Minibinder edits against a Hymenobacter TonB C-terminal domain-containing protein

Target sequence: MACAQQVFLPKVAPNANVGDIAFDPATDRADFKRCGEGQYDVPQYYQSKTAYAGGTQALRQLLVTPSLPRGTAALSGYVTVRFLVNCHGDTDRFRVTQIDADYRPAQFSPALVAELLRRTKALHGWQPGHFPGPGAHQGEALDCYCYLMFKIIHGRVVDILP

Starting binder, 76 residues: MKTLETPDYILTLEPDDTNPNIVNITVRDKKTGEEAKLKYEKKDGSWHIIKASPEQSELIQQSRAIVYDFIEEVLD

Folding the sequences together gives this model.
């Protein structure tokens, strides 16, 4: 059994962990703007990294607490919240992807997933990415995609991947 | 060199010849034949991606979790 019955779109489903995230008025902020609309392809996490103030340790302390709802004890894998951090450190375009320990589409507890998403949306303190090397945009703040990948073992969030 | 075959991917891991905090990863999509090459550096106790080829790749994005798990399994 798999979540392969998603309606096919170009290469990846609209809410997948890949590609651009198009604006969705049902879930996205009307007042959020990309800084580089039409000027550059938004960098992915491996090209130019945004940073949260205090790093991964701060994220773990804020997001992974004992008060998280418990998930299904048998299910392990990842819940990923992918979003855009614009050149001002503002965030939007939050999308959730879930995979099990075999890296197949999965569904974790809705309560757990909703809470992880809520906590991620509530974060402030994102630092925008910057173009890293020589070039026309050297040193400029830019939009960048960010992923918070919550590792789940037997229904419990045990880590956030760096 | 270590190799992991999964249903969707073939992964290889090769530690850097000169820097023990660097590993080189290859990911091949078994269905399409597409391949990506990644370089990770261990810094402050965690492995971080520092280079990717090609620079824009859906394969790299799709395989992030499995690649990280592979690194941790082999080098942990």
């Amino acid at each position: 059994m798999a979540c392969a019955q998603q309606v096919f779109l170009p290469k990846v489903a609209p809410n997948a962990n890949v590609g651009d995230i198009a604006f969705d008025p049902a879930t996205d902020r009307a007042d959020f703007k990309r800084c580089g609309e039409g000027q550059y392809d938004v960098p992915q996490y491996y090209q130019s990294k945004t940073a949260y103030a205090g790093g991964t340790q701060a994220l773990r302390q804020l997001l992974v607490t004992p008060s998280l709802p418990r998930g299904t004890a048998a299910l392990s894998g990842y819940v990923t919240v992918r979003f855009l951090v614009n050149c001002h450190g503002d965030t939007d375009r939050f999308r959730v992807t879930q995979i099990d320990a075999d890296y197949r589409p999965a569904q974790f507890s809705p309560a757990l997933v909703a809470e992880l998403l809520r906590r991620t949306k509530a974060l402030h303190g994102w630092q925008p990415g910057h173009f890293p090397g020589p070039g026309a945009h050297q040193g400029e703040a830019l939009d960048c995609y960010c992923y918070l990948m919550f590792k789940i073992i037997h229904g419990r969030v045990v880590d956030i991947l760096p | 060199m270590k190799t992991l075959e999964t249903p969707d991917y073939i992964l290889t891991l090769e530690p850097d010849d000169t820097n023990p905090n660097i590993v080189n990863i290859t990911v091949r999509d078994k269905k399409t034949g597409e391949e990506a090459k990644l370089k990770y550096e261990k810094k402050d106790g965690s492995w971080h991606i520092i280079k990717a080829s090609p620079e824009q790749s859906e394969l790299i994005q799709q395989s992030r979790a499995i690649v990280y798990d592979f690194i941790e399994e082999v080098l942990d």

The binder meets this TonB C-terminal domain-containing protein mainly through its fifth strand, its helix and the loop between them. The strand lies against target Tyr45, Tyr46 and Pro162. The helix crosses target Tyr147, Met149, Tyr78 and Tyr103, while binder Asp8 and Asp69 form salt bridges with target Arg104 and Lys151, respectively. All structures and binding outcomes here are computational estimates, and none has been measured. Each mutant is built on and compared with the incumbent, the best design so far.

1. The helix edit p.Ile60Phe outperforms the starting design in silico and gives the new incumbent. Both side chains rest against target Tyr46, but an aromatic ring plausibly offers the tyrosine a broader surface. Nearby, binder Glu58 gains hydrogen bonds to target Asn17, while binder Gln61 loses its bond to target Tyr147, so rearranged neighbors may also contribute.

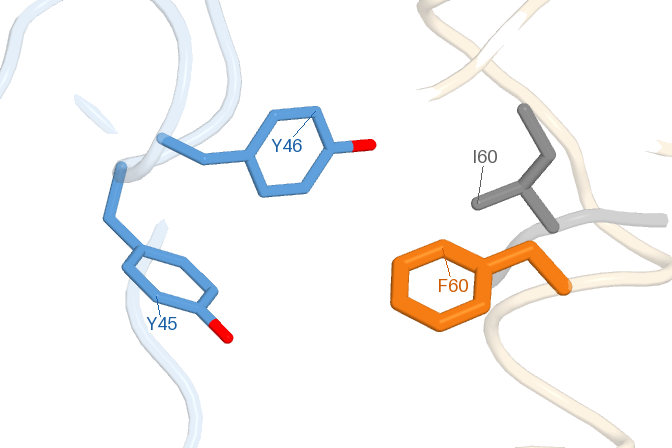
The edit p.Ile60Phe, with the old side chain in gray, the new one in orange and target Tyr45 and Tyr46 in blue. Throughout, dashed lines are the polar contacts of just the one model drawn; only those that persist from model to model count as bonds in the text.

2. Combining p.Gln56Met in the loop with p.Gln61Phe in the helix leaves predicted binding about level, and the incumbent stays. Met56 still touches target Gln44 but cannot make glutamine's hydrogen bond to the Val42 backbone. Phe61 adds contact with target Val18, Gln44 and Tyr46. A gain and a loss may cancel, or both may matter little.

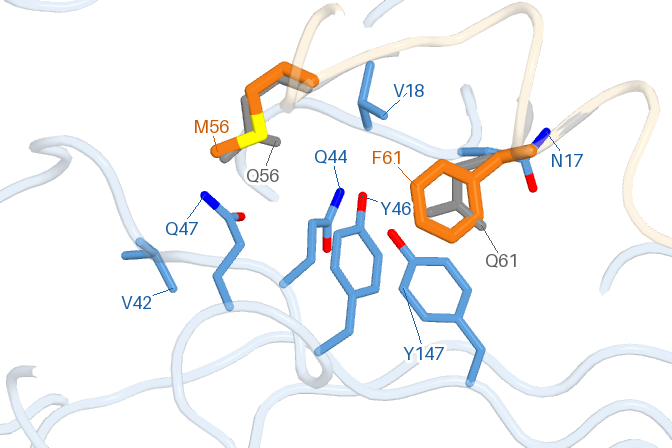
The edits p.Gln56Met and p.Gln61Phe among target Val18, Val42, Gln44, Tyr46 and Tyr147.

3. The mutant with p.Asp8Arg and p.Gln61Thr roughly ties the incumbent in silico and is set aside. Reversing the charge at loop position 8 removes the salt bridge to target Arg104. Thr61 leaves target Tyr147 but touches Val18 and bonds to the Asn17 backbone. The salt bridge seems dispensable here, unless threonine compensates for it.

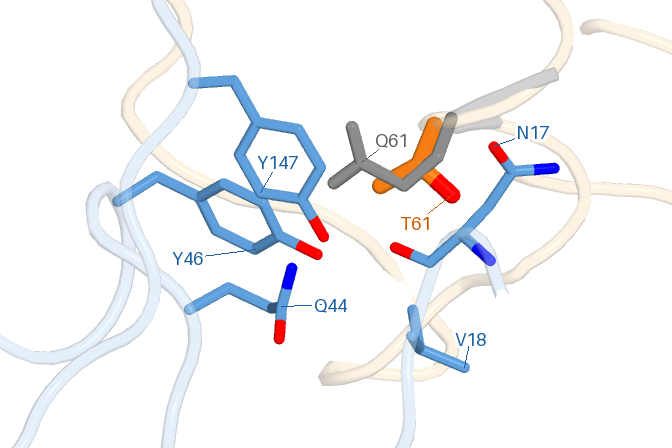
The edit p.Gln61Thr beside target Asn17, Val18 and Tyr147.

4. With p.Glu55Tyr and p.Gln61Val, the design is expected to be a weaker binder and is dropped. Loop residue 55 stays against target Gln47 but loses its hydrogen bond there, along with its backbone bond to target Tyr46. Val61 keeps glutamine's partners and adds target Val18. The lost loop bonds are a plausible cause, although valine also sits poorly in helices.

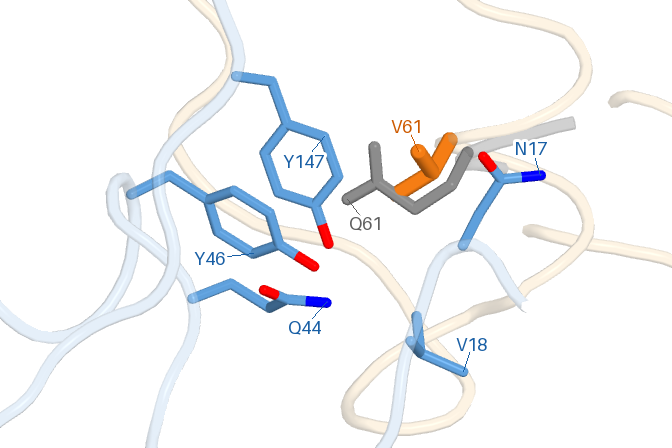
The edit p.Gln61Val with target Asn17, Val18 and Tyr147.

5. In the fifth strand, p.Ile49Phe underperforms in silico, so isoleucine stays. Ile49 touches both target Tyr45 and Tyr46, whereas phenylalanine reaches only Tyr46, and binder Ala52 loses contact with that ring. The branched aliphatic shape appears to fit this spot better than a large, flat ring.

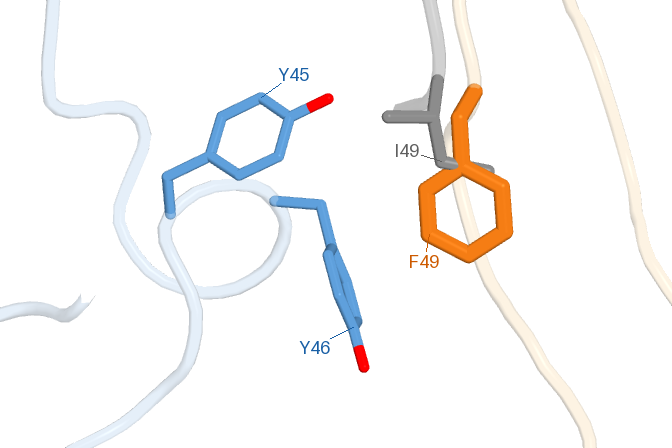
The edit p.Ile49Phe next to target Tyr45 and Tyr46.

6. The pair p.His48Gln and p.Glu55Thr makes no clear difference to predicted binding and is not kept. On the strand, Gln48 hydrogen-bonds to target Thr56, which histidine only grazes, and meets Pro162. Thr55 gives up the hydrogen bond to target Gln47 but preserves the backbone bond to Tyr46, perhaps the more useful one.

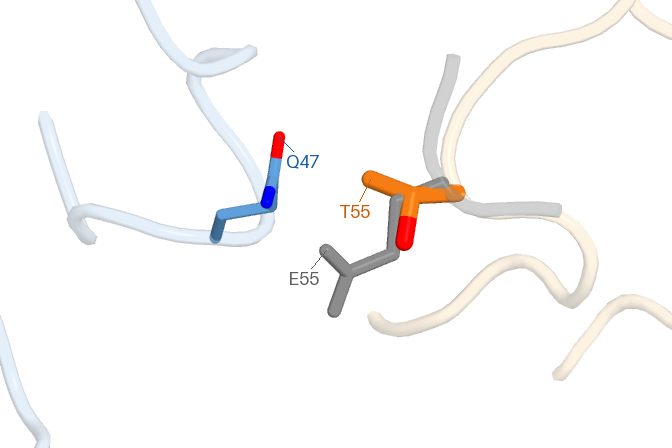
The edit p.Glu55Thr beside target Gln47.

7. The loop edit p.Gly45Asp is neutral in silico, and the incumbent stands. Neither residue makes lasting contact with the target, so the added charge presumably has no partner.

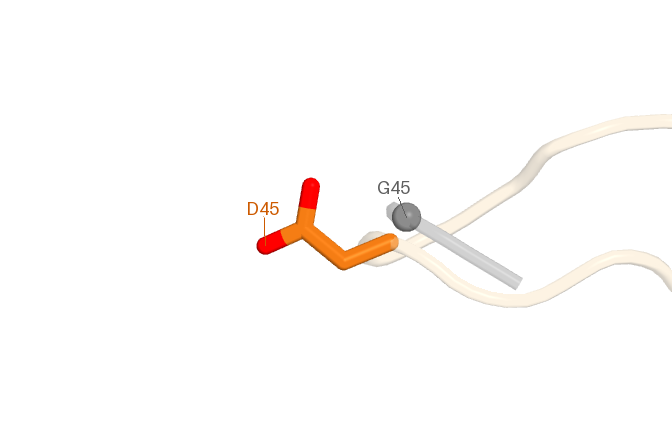
The edit p.Gly45Asp, with no target residue near enough to draw.

8. A weaker binder is expected from p.Gln61Arg, which is discarded. The arginine bonds to the target Asn17 backbone but brings its positive charge close to target Arg82. Binder Glu58 also loses its bonds to the backbone of target Asn17 and Val18. Repulsion and this disturbed network probably outweigh the new contacts.

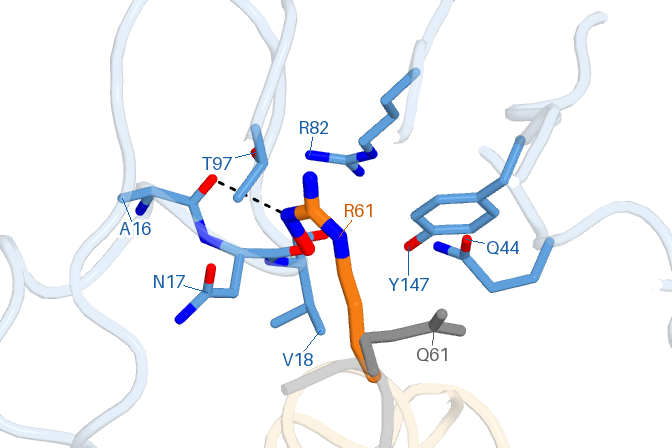
The edit p.Gln61Arg among target Asn17, Val18, Arg82 and Tyr147.

9. Together, p.Ala52Ser and p.Glu55Gln perform much like the incumbent in silico and do not replace it. Ser52, still small, lies against target Tyr46 as alanine does. Gln55 reproduces glutamate's bonds to target Tyr46 and Gln47, suggesting that this position needs no negative charge.

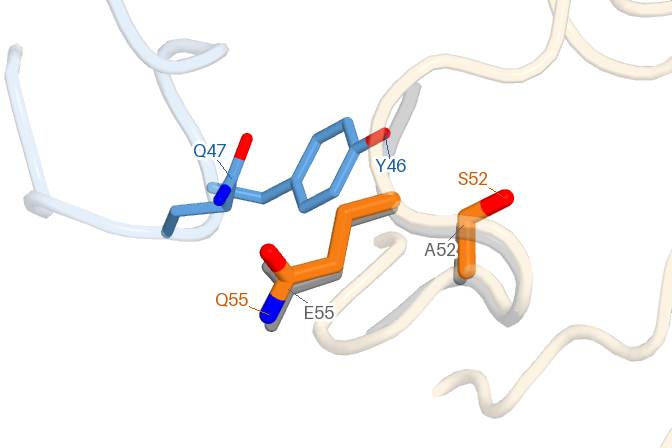
The edits p.Ala52Ser and p.Glu55Gln with target Tyr46 and Gln47.

10. Predicted binding holds steady with p.Lys51Leu, which is not carried forward. Lysine at this strand position only brushes target Tyr46, and leucine finds no stable partner, so the extra hydrophobicity apparently goes unused.

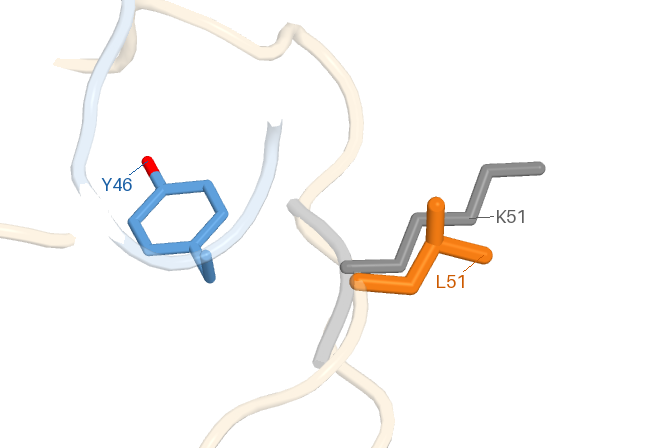
The edit p.Lys51Leu near target Tyr46.

11. The helix edit p.Arg64His underperforms the incumbent in silico and is rejected. Arginine reaches the backbone of Leu161 and Pro162 at the end of the target chain and hydrogen-bonds there. Histidine stays against target Tyr147 and Met149 but bonds to Tyr147 instead, and binder Glu55 loses its backbone bond to target Tyr46. The shorter side chain probably cannot replace arginine's long reach.

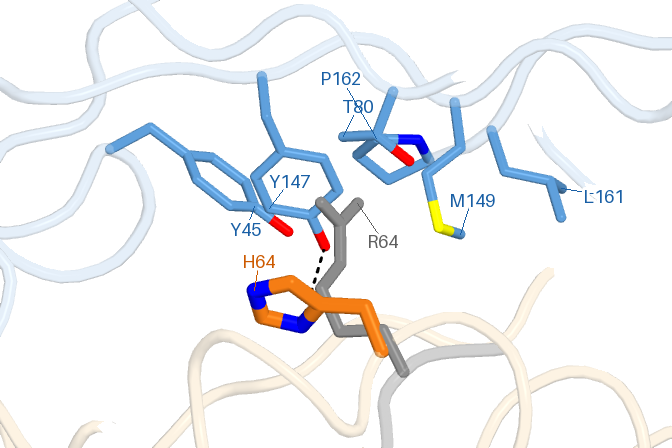
The edit p.Arg64His among target Tyr147, Met149, Leu161 and Pro162.

12. The mutant carrying p.Thr6Ile and p.Ile66Ala is expected to be a stronger binder and becomes the incumbent. In the first strand, Thr6 has no lasting target contact, but Ile6 settles against target Tyr103. Helix residue 66 still touches that ring as alanine. Trimming one side chain may make room for the other, though neither edit is tested alone.

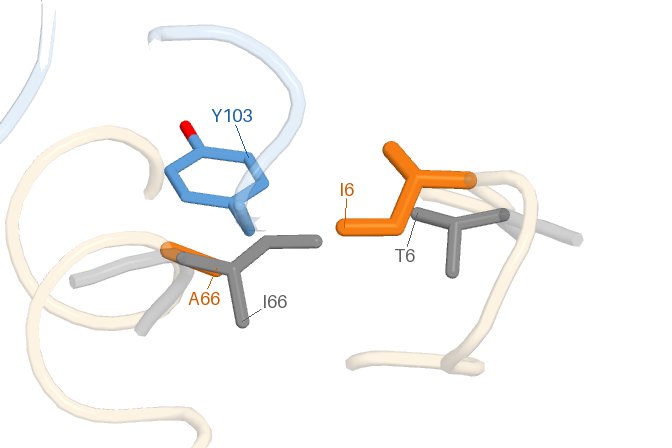
The edits p.Thr6Ile and p.Ile66Ala around target Tyr103.

13. Adding p.Pro7Ile and p.Arg64His makes the design underperform by a wide margin in silico, and neither is kept. Ile7 reaches target Asp102, while His64 again lacks the bond to the Pro162 backbone, and binder Ser46 also leaves that proline. Histidine is already unfavorable alone in mutant 11, and removing a rigid proline beside binder Ile6 may add to the cost.

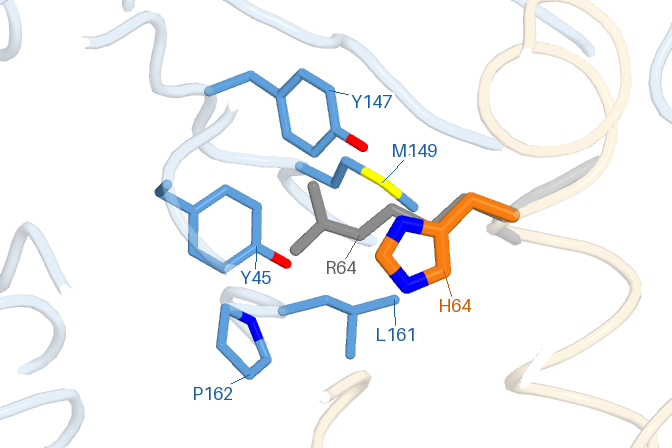
The edit p.Arg64His with target Tyr45, Tyr147, Met149 and Pro162.

14. With p.Glu55Asp and p.Glu58Ala, expected binding is essentially unchanged, so the incumbent remains. Asp55 preserves the bonds to target Tyr46 and Gln47. Ala58, at the start of the helix, trades hydrogen bonds with target Asn17 and Val18 for nonpolar contact with Val18. Those bonds may bring little net benefit, as is common where water competes.

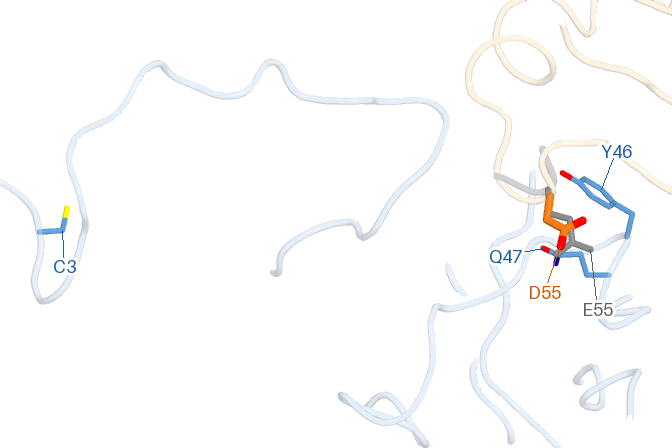
The edit p.Glu55Asp beside target Tyr46 and Gln47.

15. On its own, p.Gln61Phe is on a par with the incumbent in silico and is left out. The ring keeps target Asn17 and Tyr147 and adds Val18, Gln44, Tyr45 and Tyr46. As in mutant 2, wider contact brings no predicted gain, and the contacts do not reveal why.

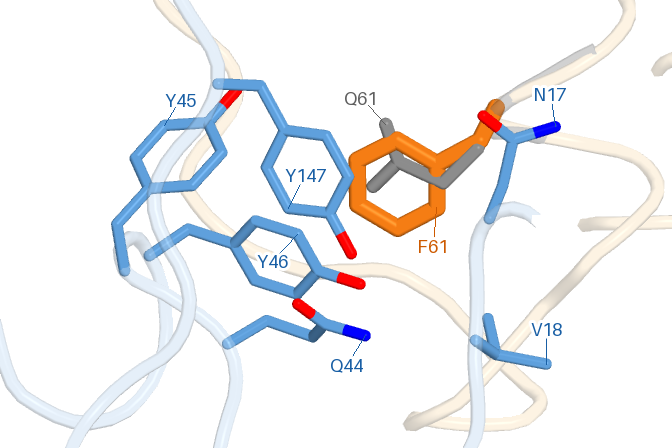
The edit p.Gln61Phe among target Asn17, Val18, Gln44, Tyr45, Tyr46 and Tyr147.

16. The combination of p.Glu58Gln and p.Arg64His is expected to be a far weaker binder and is dropped. Gln58 loses the hydrogen bonds to target Asn17 and Val18, and His64 the bond to target Pro162. Binder Glu55 again loses its backbone bond to target Tyr46. Since mutant 14 tolerates a similar loss at position 58, histidine is the likelier cause, though the edits may compound.

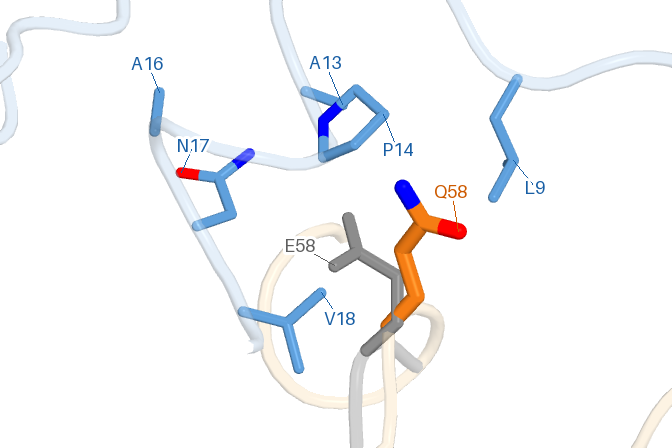
The edit p.Glu58Gln near target Ala16, Asn17 and Val18.

17. In silico, p.Asp8Lys with p.Ala65Arg underperforms severely, leaving the incumbent in place. Lys8 exchanges the salt bridge with target Arg104 for contact with Tyr103. Ala65 nestles against target Tyr78, Tyr103 and Met149, whereas arginine leaves Tyr103 and pairs with target Asp159, close to the like charge of Lys151. Binder Ser46 and His48 both lose target Pro162. Crowding and repulsion are plausible, but the edits' shares cannot be separated.

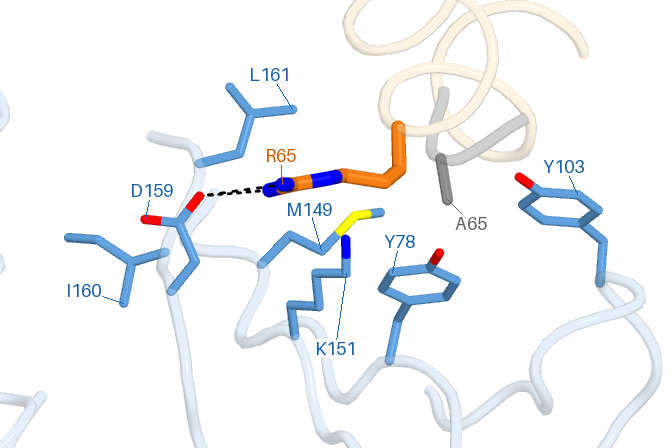
The edit p.Ala65Arg among target Tyr78, Tyr103, Met149, Lys151 and Asp159.

18. The edits p.Lys51Arg and p.Ala66Asp are expected to give a weaker binder and are not adopted. Residue 51 still only skims target Tyr46. Asp66 remains against target Tyr103, but binder Ile6 loses that ring. A carboxylate, costly to strip of water, probably suits this nonpolar cluster poorly.

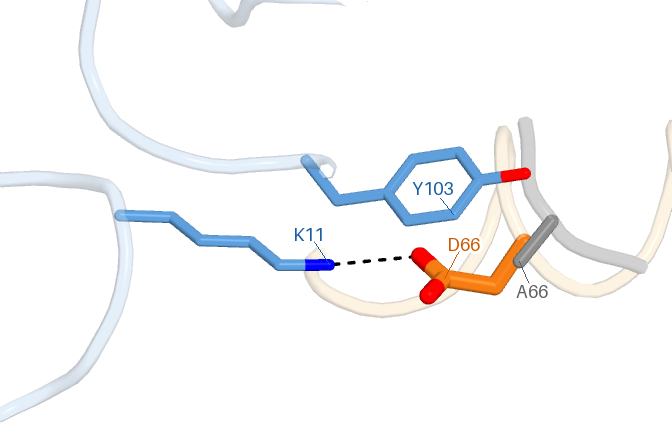
The edit p.Ala66Asp with target Lys11 and Tyr103.

19. The mutant with p.Ala65Tyr and p.Ala66Leu underperforms in silico and is set aside. Tyr65 adds contact with target Ile99 and a hydrogen bond to Thr80, and Leu66 still touches target Tyr103. However, the binder shifts on the target, separating its Ile6, Asp8 and Ser46 from target Tyr103, Arg104 and Pro162, respectively. The added bulk seems to keep the helix from seating as before.

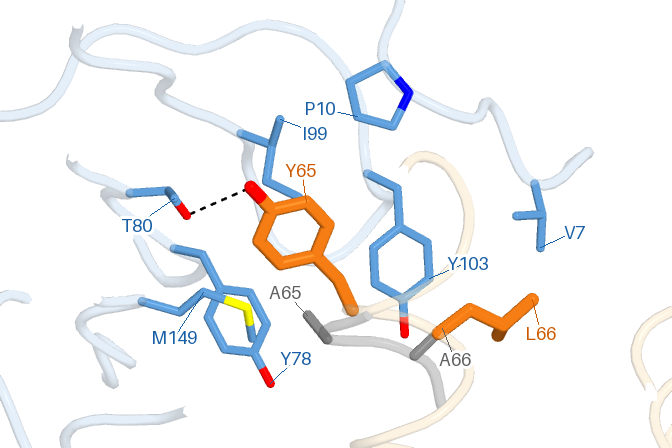
The edits p.Ala65Tyr and p.Ala66Leu among target Tyr78, Thr80, Ile99, Tyr103 and Met149.

The best design overall is mutant 12, which carries p.Thr6Ile, p.Ile60Phe and p.Ile66Ala. It far outperforms the starting design in silico, and its interface is predicted with confidence.

Final sequence: MKTLEIPDYILTLEPDDTNPNIVNITVRDKKTGEEAKLKYEKKDGSWHIIKASPEQSELFQQSRAAVYDFIEEVLD

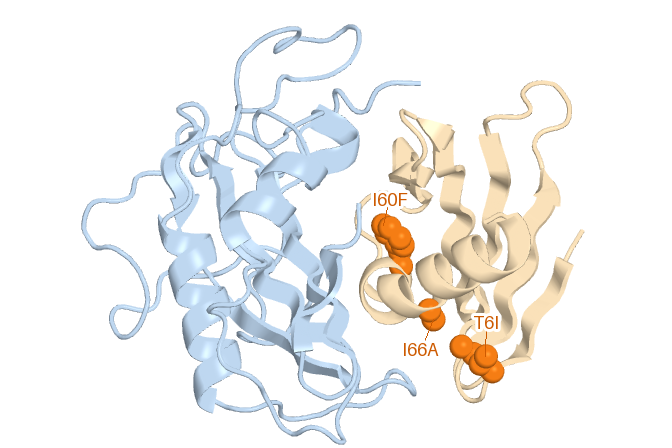
The final complex, with the target in pale blue, the binder in pale orange and the changed side chains Ile6, Phe60 and Ala66 as orange spheres.

The predictions favor a binder that fits closely around the target's tyrosines. At target Tyr45 and Tyr46, that means branched Ile49, with aromatic Phe60 and a small residue 52 against Tyr46. At target Tyr103, it means hydrophobic Ile6 alongside small Ala65 and Ala66. Among polar contacts, they favor the long reach of binder Arg64 to the target Pro162 backbone, and a residue 55 that keeps its backbone bond to target Tyr46, as Glu, Asp, Gln and Thr do. Binder Tyr68 on target Leu161 and Pro162, and binder Asp69 and Glu72 at target Lys151, also line the interface but are untested.

Binder positions 45 and 51 appear to offer little, and more contact at 61 brings no predicted gain. The models disfavor histidine at 64, phenylalanine at 49 and arginine at 61 near target Arg82. On the less certain evidence of paired edits, they also argue against bulk or positive charge at 65 and an acid at 66.